# Fitting a helical minibinder to an Archangium TIGR02265 family protein

This site on the TIGR02265 family protein from Archangium poses a problem of mixed chemistry. Its helices and loops display aliphatic and aromatic side chains among hydroxyls and charged groups, so a binder must cover greasy surface without stranding polar atoms away from water.

The target sequence is: MASNQDAVELGSPRELELRLTLIPLGDTVRGYFFNCALEQVRLQGDEEALRRCIEASGLESTTAFFKYPMSALLRLLYHVAWALKDSSGSFEASMRQLGQWTAKEFLAGSVGRTMLLLAGSNLKRLADYLPTAYRTGWEHGWGDVTWTGSRQCLVSIHGNVVPYPYFEGVFLEVFQAAGATHLKVKGWQVGTTDTRYSLSWD

The starting minibinder, 71 residues long, is: MTNEELEKASNEAMAEVLAKYLKLGLEEKAKKAFEFWIDNSLKVSNPETVKKAVEENKKYVEEQEKEIAKH

Predicted structure:
């Protein structure tokens, strides 16, 4: 039975289709996620790749605060990650960059800047606000933090179809912005929709 | 003002309230204000709900400024 779980490679088309079957009925995300992902392909200058990504999402355009199907975003993220794979080195590296970019845009906005202000370079306080920030992006699932030391924690995300490298990127950007030095983030799948991340810093 | 401009101004007013609470050392009030802000923002899905959320933020900010003035 363990071998069946290993047969679906992370980032393969079959693995994407599996995740699509796990999306809760009627799950939506906001349009700004789409713009963040598409901009990364646009910066490559490959118009054919950009067209393919737009077609994969099934959405010609998005408005930042409108809601769109979660399935559209997941398809877009995978196609963008595939399009960026040669420049980044791997599917995982591409997905991590997408998470970093999305977090960077969030932190540039007033909500994200305020979260950093509330944290005041106190990473324990930052972690206290992460579950609330999670709700701004995702309708389903939740996250929690377990402290394993004064400069080390485990973050768990439950019930989100987005694969672990994406949130590696999110945490890399967020914790670094809040003052973590020599930040190390390592994530892994605990299940198809359940992920865990080890974070440590100096 | 466009809806985008209204949202931006509304969000900046909320951020200022939170900063004032933190400067006063009132961390629990800052946390509750942040939670209100996020919960209210989740109601936004179209131009009409933008206007409603901005109005609710405005009422909340006014109440919090009165509370801050007591300190």
């Amino acid at each position: 039975m363990a071998s069946n779980q290993d047969a679906v490679e992370l980032g393969s088309p079959r693995e994407l289709e599996l995740r699509l079957t796990l999306i809760p009925l009627g799950d939506t995300v906001r349009g700004y996620f789409f713009n963040c992902a598409l901009e990364q392909v646009r910066l490559q200058g490959d118009e054919e790749a950009l067209r393919r990504c737009i077609e994969a999402s099934g959405l010609e355009s998005t408005t930042a605060f409108f809601k769109y199907p979660m399935s559209a975003l997941l398809r877009l993220l995978y196609h963008v990650a595939w399009a960026l794979k040669d420049s980044s080195g791997s599917f995982e590296a591409s997905m991590r960059q997408l998470g970093q970019w999305t977090a960077k845009e969030f932190l540039a906005g007033s909500v994200g800047r305020t979260m950093l202000l509330l944290a005041g370079s106190n990473l324990k306080r930052l972690a206290d606000y992460l579950p609330t920030a999670y709700r701004t992006g995702w309708e389903h699932g939740w996250g929690d933090v377990t402290w394993t030391g004064s400069r080390q924690c485990l973050v768990s995300i439950h019930g989100n179809v987005v694969p672990y490298p994406y949130f590696e990127g999110v945490f890399l950007e967020v914790f670094q912005a809040a003052g973590a030095t020599h930040l190390k983030v390592k994530g892994w799948q605990v299940g198809t929709t359940d992920t865990r991340y080890s974070l440590s810093w100096d | 003002m466009t809806n985008e401009e209204l949202e931006k101004a509304s969000n900046e007013a909320m951020a200022e309230v939170l900063a004032k609470y933190l400067k006063l050392g009132l961390e629990e009030k800052a946390k509750k204000a942040f939670e209100f802000w996020i919960d209210n923002s989740l109601k936004v899905s179209n131009p009409e709900t933008v206007k409603k959320a901005v109005e609710e933020n405005k009422k909340y900010v006014e109440e919090q400024e009165k509370e801050i003035a007591k300190h």

All structures and binding effects here are computed predictions, not experimental findings. Each mutant is built on the best design so far, the incumbent, and a mutation is carried forward only if it improves on that design.

## 1. L18Y

Binder Leu18, in helix 1, rests against target Thr114 and Leu118. By prediction, L18Y likely disfavors complex formation. The mutant cannot be placed reliably on the target, perhaps because tyrosine is too bulky for this spot.

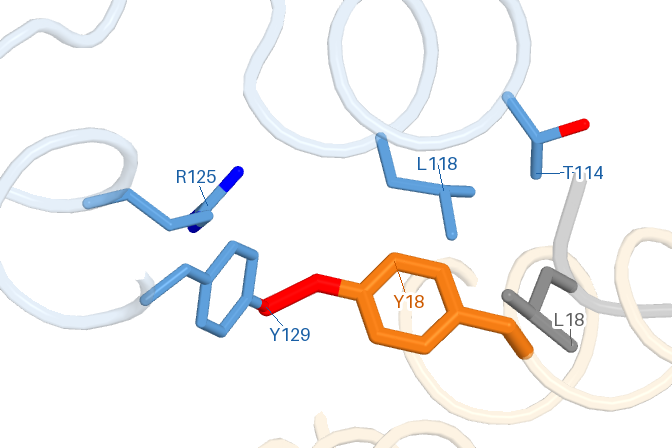
L18Y beside target Thr114, Leu118, Arg125 and Tyr129, with the old side chain gray, the new one orange and target residues blue. The close-ups each come from a single predicted structure, whose polar contacts are dashed; the text follows the consensus of the predictions, so the two can differ.

## 2. V44L

Val44, in a binder loop, touches target Phe65 and makes a backbone hydrogen bond to target Arg30. V44L appears to impair modelled binding. No dependable pose emerges; possibly valine's compact, branched shape helps set the loop.

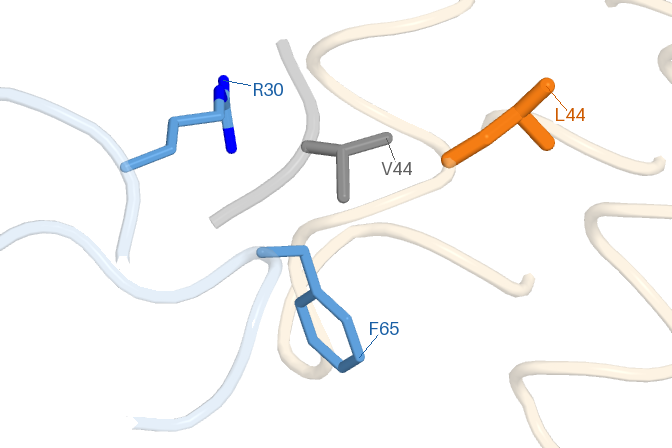
V44L laid onto the earlier design's pose, with target Arg30 and Phe65.

## 3. L42W

Binder Leu42, in helix 2, lies against target Arg135, its backbone hydrogen-bonded to target Arg30. With L42W, predicted affinity rises sharply, and this mutant becomes the incumbent.

The tryptophan contacts target Arg30, Lys67, Gly137, Trp138 and Glu139. Its backbone hydrogen-bonds to Lys67 and its side chain to the backbone of Arg135, while binder Ser41 now bonds to Arg30. The indole probably fills space that leucine leaves open, and it brings a donor that leucine lacks.

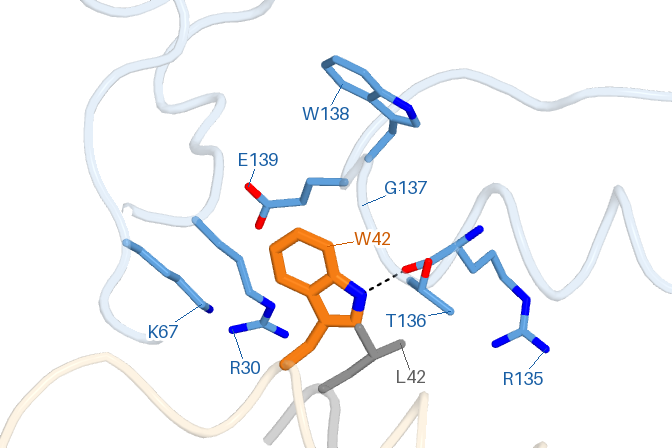
L42W among target Arg30, Lys67 and Arg135 through Glu139.

## 4. I38L

Binder Ile38, a turn earlier in helix 2, meets target Arg135 and Thr136. Against the incumbent, I38L is predicted to give a far poorer binder. The bound arrangement is uncertain, but since these side chains are isomers, shape probably matters more here than greasiness alone.

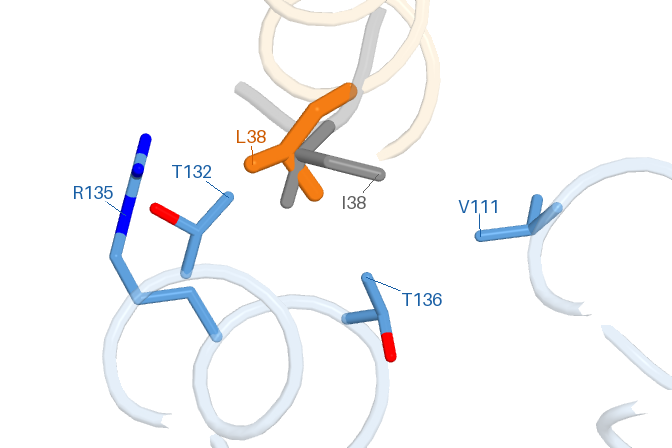
I38L with target Val111, Thr132, Arg135 and Thr136.

## 5. W37K

Trp37, in binder helix 2, covers target Ser110, Val111 and Thr114. Introducing W37K greatly lowers predicted affinity. The lysine finds no lasting partner, although binder Ile38 gains target Thr132. A flexible, charged chain presumably cannot replace a broad ring against this uncharged patch.

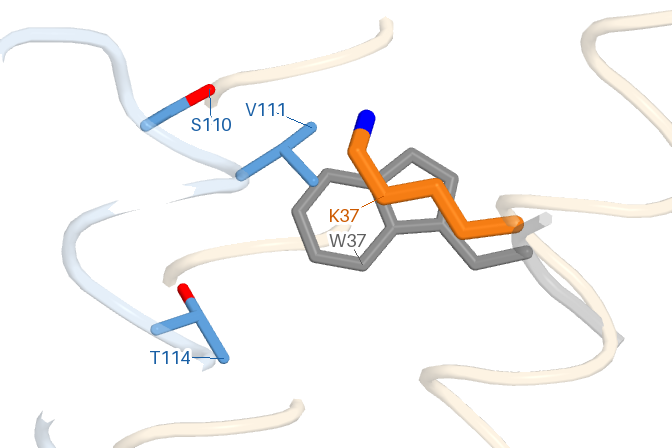
W37K facing target Ser110, Val111 and Thr114.

## 6. E27W

Binder Glu27, in helix 2, forms a salt bridge with target Arg125. The E27W mutant is predicted to perform worse than the incumbent. Tryptophan leans on the arginine, but that probably fails to repay the lost charge pairing. Binder Asn3, Glu4 and Val50 also lose target Phe65.

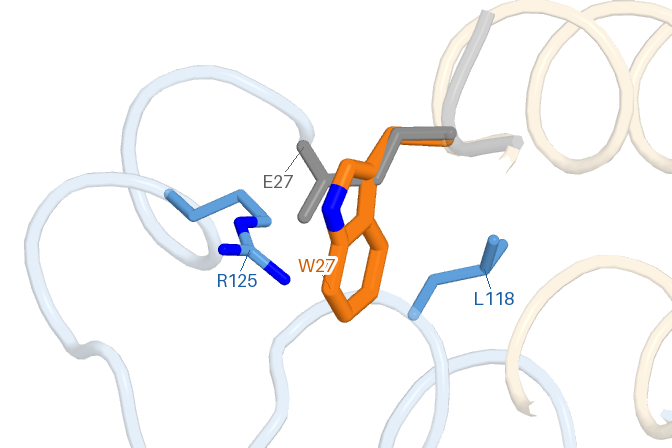
E27W near target Leu118 and Arg125.

## 7. E12I

In the incumbent, Glu12 of helix 1 makes a salt bridge with target Arg113. The prediction is that E12I strongly disfavors complex formation. Isoleucine holds no steady contact, and binder Asn3 and Glu4 slip off target Phe65. Losing the ion pair is the simplest explanation.

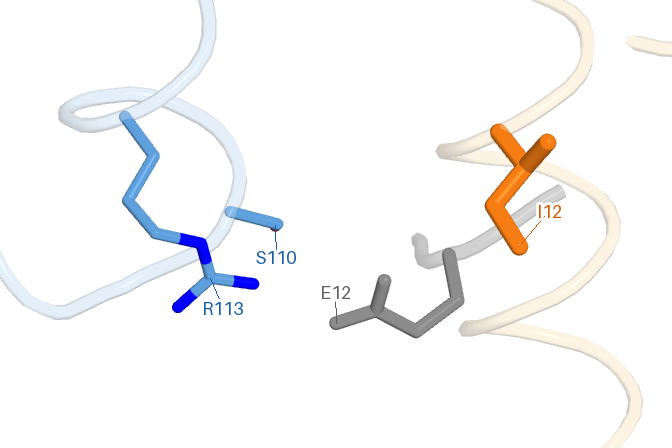
E12I with target Ser110 and Arg113.

## 8. F34A

Binder Phe34, in helix 2, nestles among target Val111, Thr114, Met115, Leu118 and Thr132. F34A appears to impair modelled binding severely. Alanine only grazes Met115 and Leu118, so removing the ring probably leaves a hollow in the hydrophobic center of the interface.

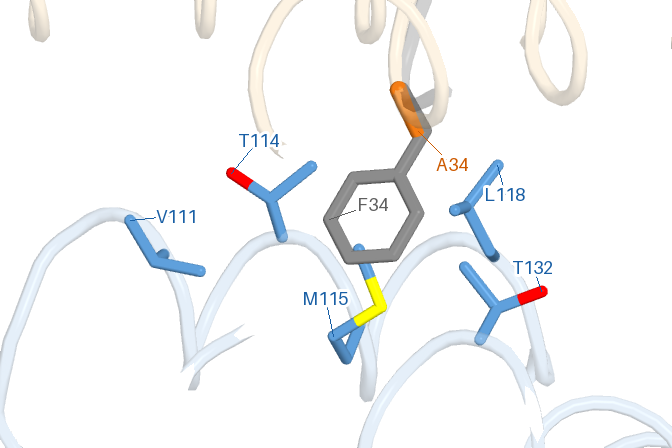
F34A among target Val111, Thr114, Met115, Leu118 and Thr132.

## 9. E7I

Binder Glu7, in helix 1, sits against target Phe65. With E7I, computed affinity rises, and the mutation joins L42W in the incumbent.

Isoleucine touches the same ring, while binder Asn3, Glu4 and Val50 let go of it. The gain plausibly comes from better matched chemistry, since a hydrocarbon can cover phenylalanine without the cost of stripping water from a carboxylate.

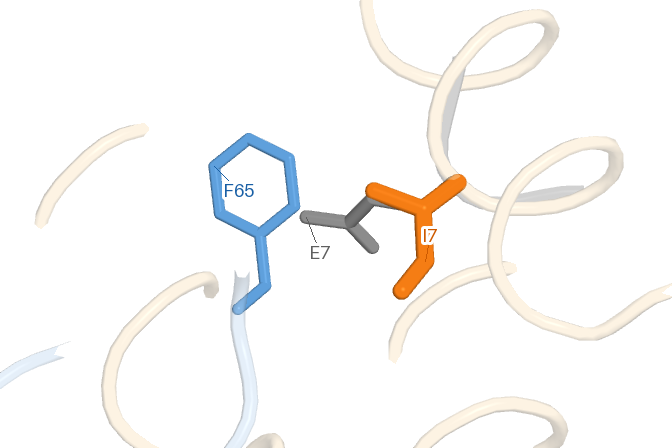
E7I beside target Phe65.

## 10. W37L

Binder Trp37 still spans target Ser110, Val111 and Thr114. Relative to the incumbent, W37L is predicted to leave a much poorer binder. Leucine reaches only Val111, and binder Trp42 loses its backbone hydrogen bond to target Lys67. Together with W37K, this suggests that the position needs the indole's breadth.

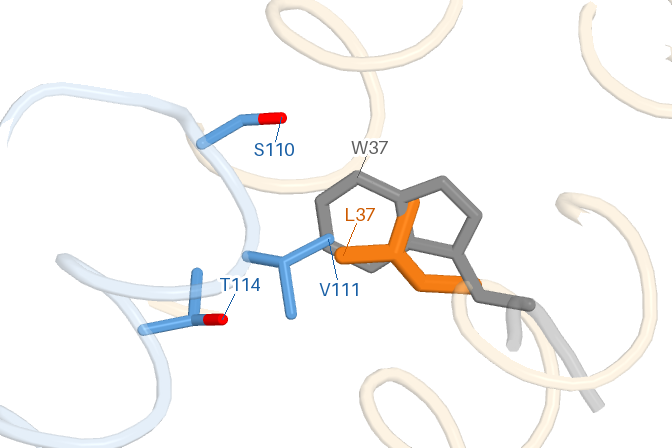
W37L facing target Ser110, Val111 and Thr114.

## 11. S45I

Ser45, in the binder loop, brushes target Phe66 and Lys67. Introducing S45I lowers expected affinity. Isoleucine engages them no more closely, and among other shifts, binder Trp42 loses its backbone bond to Lys67. The branched side chain may strain the loop.

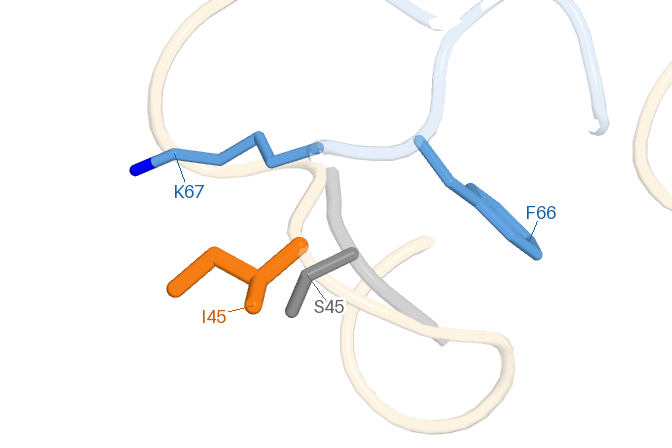
S45I near target Phe66 and Lys67.

## 12. E4R

Binder Glu4, early in helix 1, now contacts target Thr63. In the predictions, the E4R mutant fares worse than the incumbent. Arginine skims target Thr62 and Thr63, and the bridge from binder Glu12 to target Arg113 disappears. Reversing the charge may be unfavorable near such an arginine-rich site.

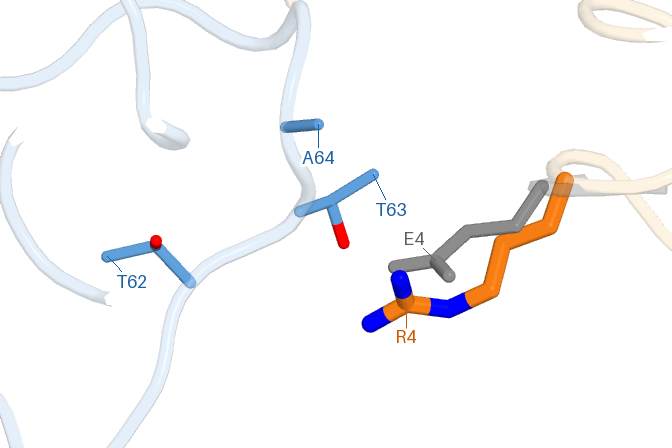
E4R with target Thr62, Thr63 and Ala64.

## 13. N46F

Binder loop residue Asn46 makes only glancing contact with target Phe66. As modelled, N46F likely disfavors complex formation. The new ring stays equally peripheral, and binder Phe34 loses target Thr136. These contacts do not clearly explain the decline.

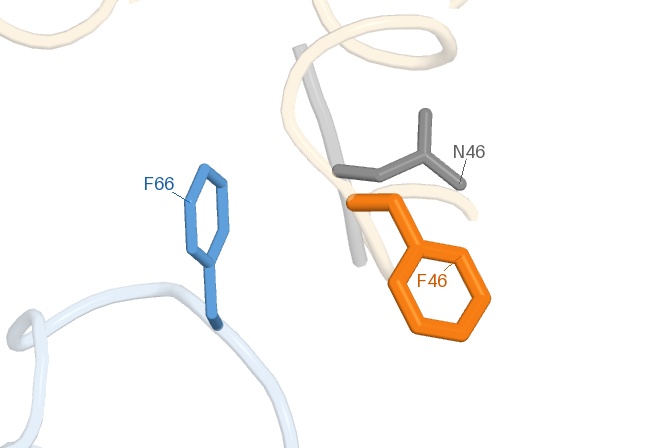
N46F beside target Phe66.

## 14. L18V

In the current incumbent, Leu18 of helix 1 touches target Thr114. L18V appears to improve predicted binding, and it is carried forward with E7I and L42W.

Valine meets both Thr114 and Leu118 of the target. Binder Ile38 gains target Val111 and Thr132, and binder Trp42 gains target Arg135, though binder Phe34 loses target Thr136. A smaller residue may let the helices settle closer, which would also fit the result with tyrosine.

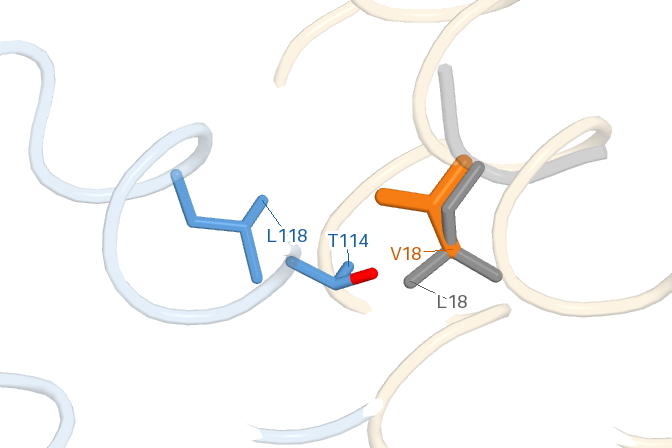
L18V with target Thr114 and Leu118.

## 15. E35Q

Binder Glu35, in helix 2, scarcely reaches target Thr132. With E35Q, predicted affinity stays about where it was, so the incumbent stands. Glutamine hydrogen-bonds to the threonine, perhaps merely replacing an equivalent bond to water.

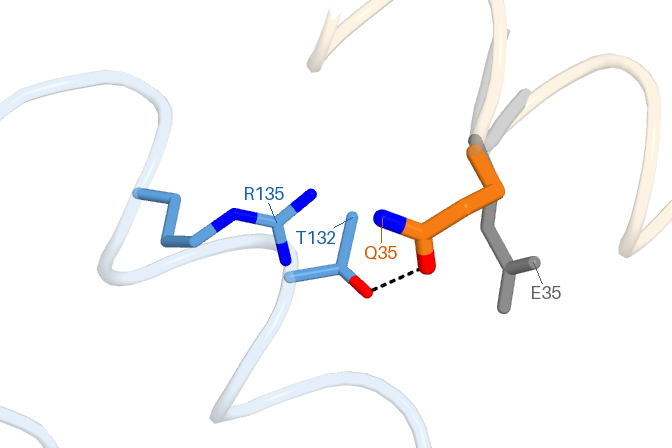
E35Q near target Thr132 and Arg135.

## 16. A53Y

Ala53, in binder helix 3, has no persistent contact with the target. A53Y is predicted to leave binding essentially unchanged and is not kept. Tyrosine reaches target Phe65, as do binder Ser41 and Val44, while binder Ile38 loses target Thr132. The gains and losses may cancel.

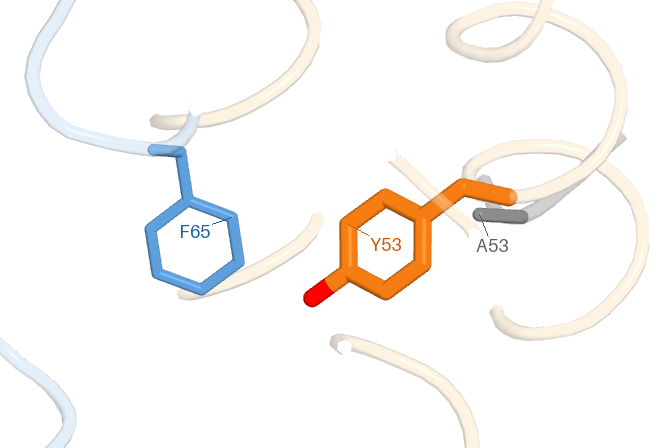
A53Y beside target Phe65.

## 17. N3D

Binder Asn3, near the start of helix 1, lightly touches target Phe66. Introducing N3D keeps computed affinity about level, and the incumbent remains. Aspartate sits more fully against the ring, but a carboxylate probably gains little there.

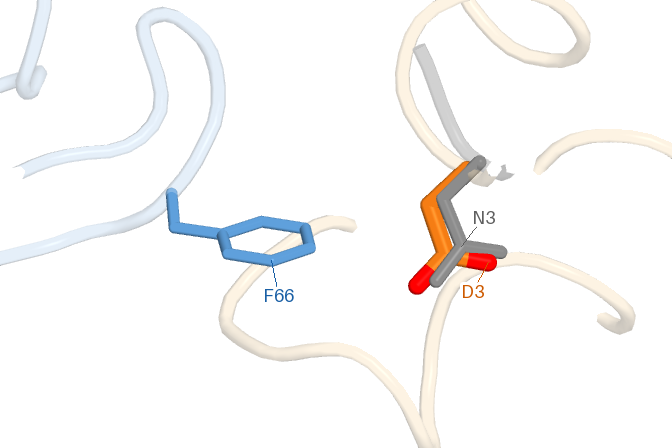
N3D beside target Phe66.

## The best design and what the target wants

The best design of the series carries E7I, L18V and L42W, and is predicted to bind far better than the start, with a confidently modelled interface.

Its sequence is: MTNEELIKASNEAMAEVVAKYLKLGLEEKAKKAFEFWIDNSWKVSNPETVKKAVEENKKYVEEQEKEIAKH

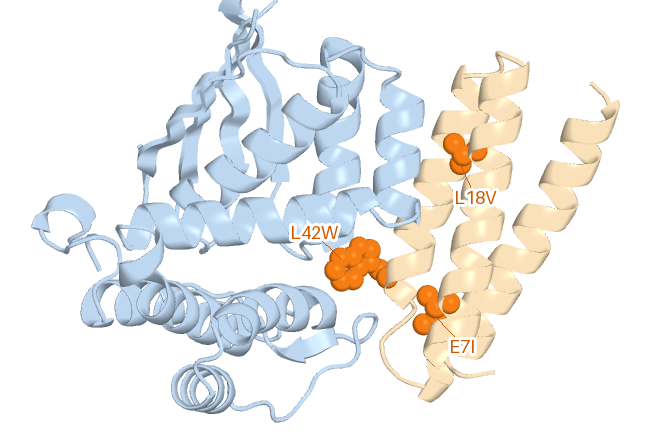
The final complex, with the target pale blue, the binder pale orange and the side chains that differ from the start as orange spheres.

The predictions favor an interface carried by binder helix 2. It needs Phe34 in the hydrophobic patch around target Val111, Met115 and Leu118, Trp37 across target Ser110, Val111 and Thr114, and the particular shape of Ile38 against target Arg135 and Thr136. At binder position 42, tryptophan offers both broad packing and hydrogen bonding beside the target's Trp138 loop.

Around this core, the favored binder residues are compact and aliphatic: Ile7 on target Phe65, Val18 on target Thr114 and Leu118, and Val44 in the loop. Binder positions 12 and 27 do best as acids, paired with target Arg113 and Arg125 respectively.

The predictions argue against shrinking the aromatic anchors, trading those salt bridges for hydrophobic residues, reversing the charge at binder position 4, or adding bulk at binder positions 18 and 44 to 46. Extra contacts from binder positions 3, 35 and 53 bring no clear predicted benefit in the mutants tried.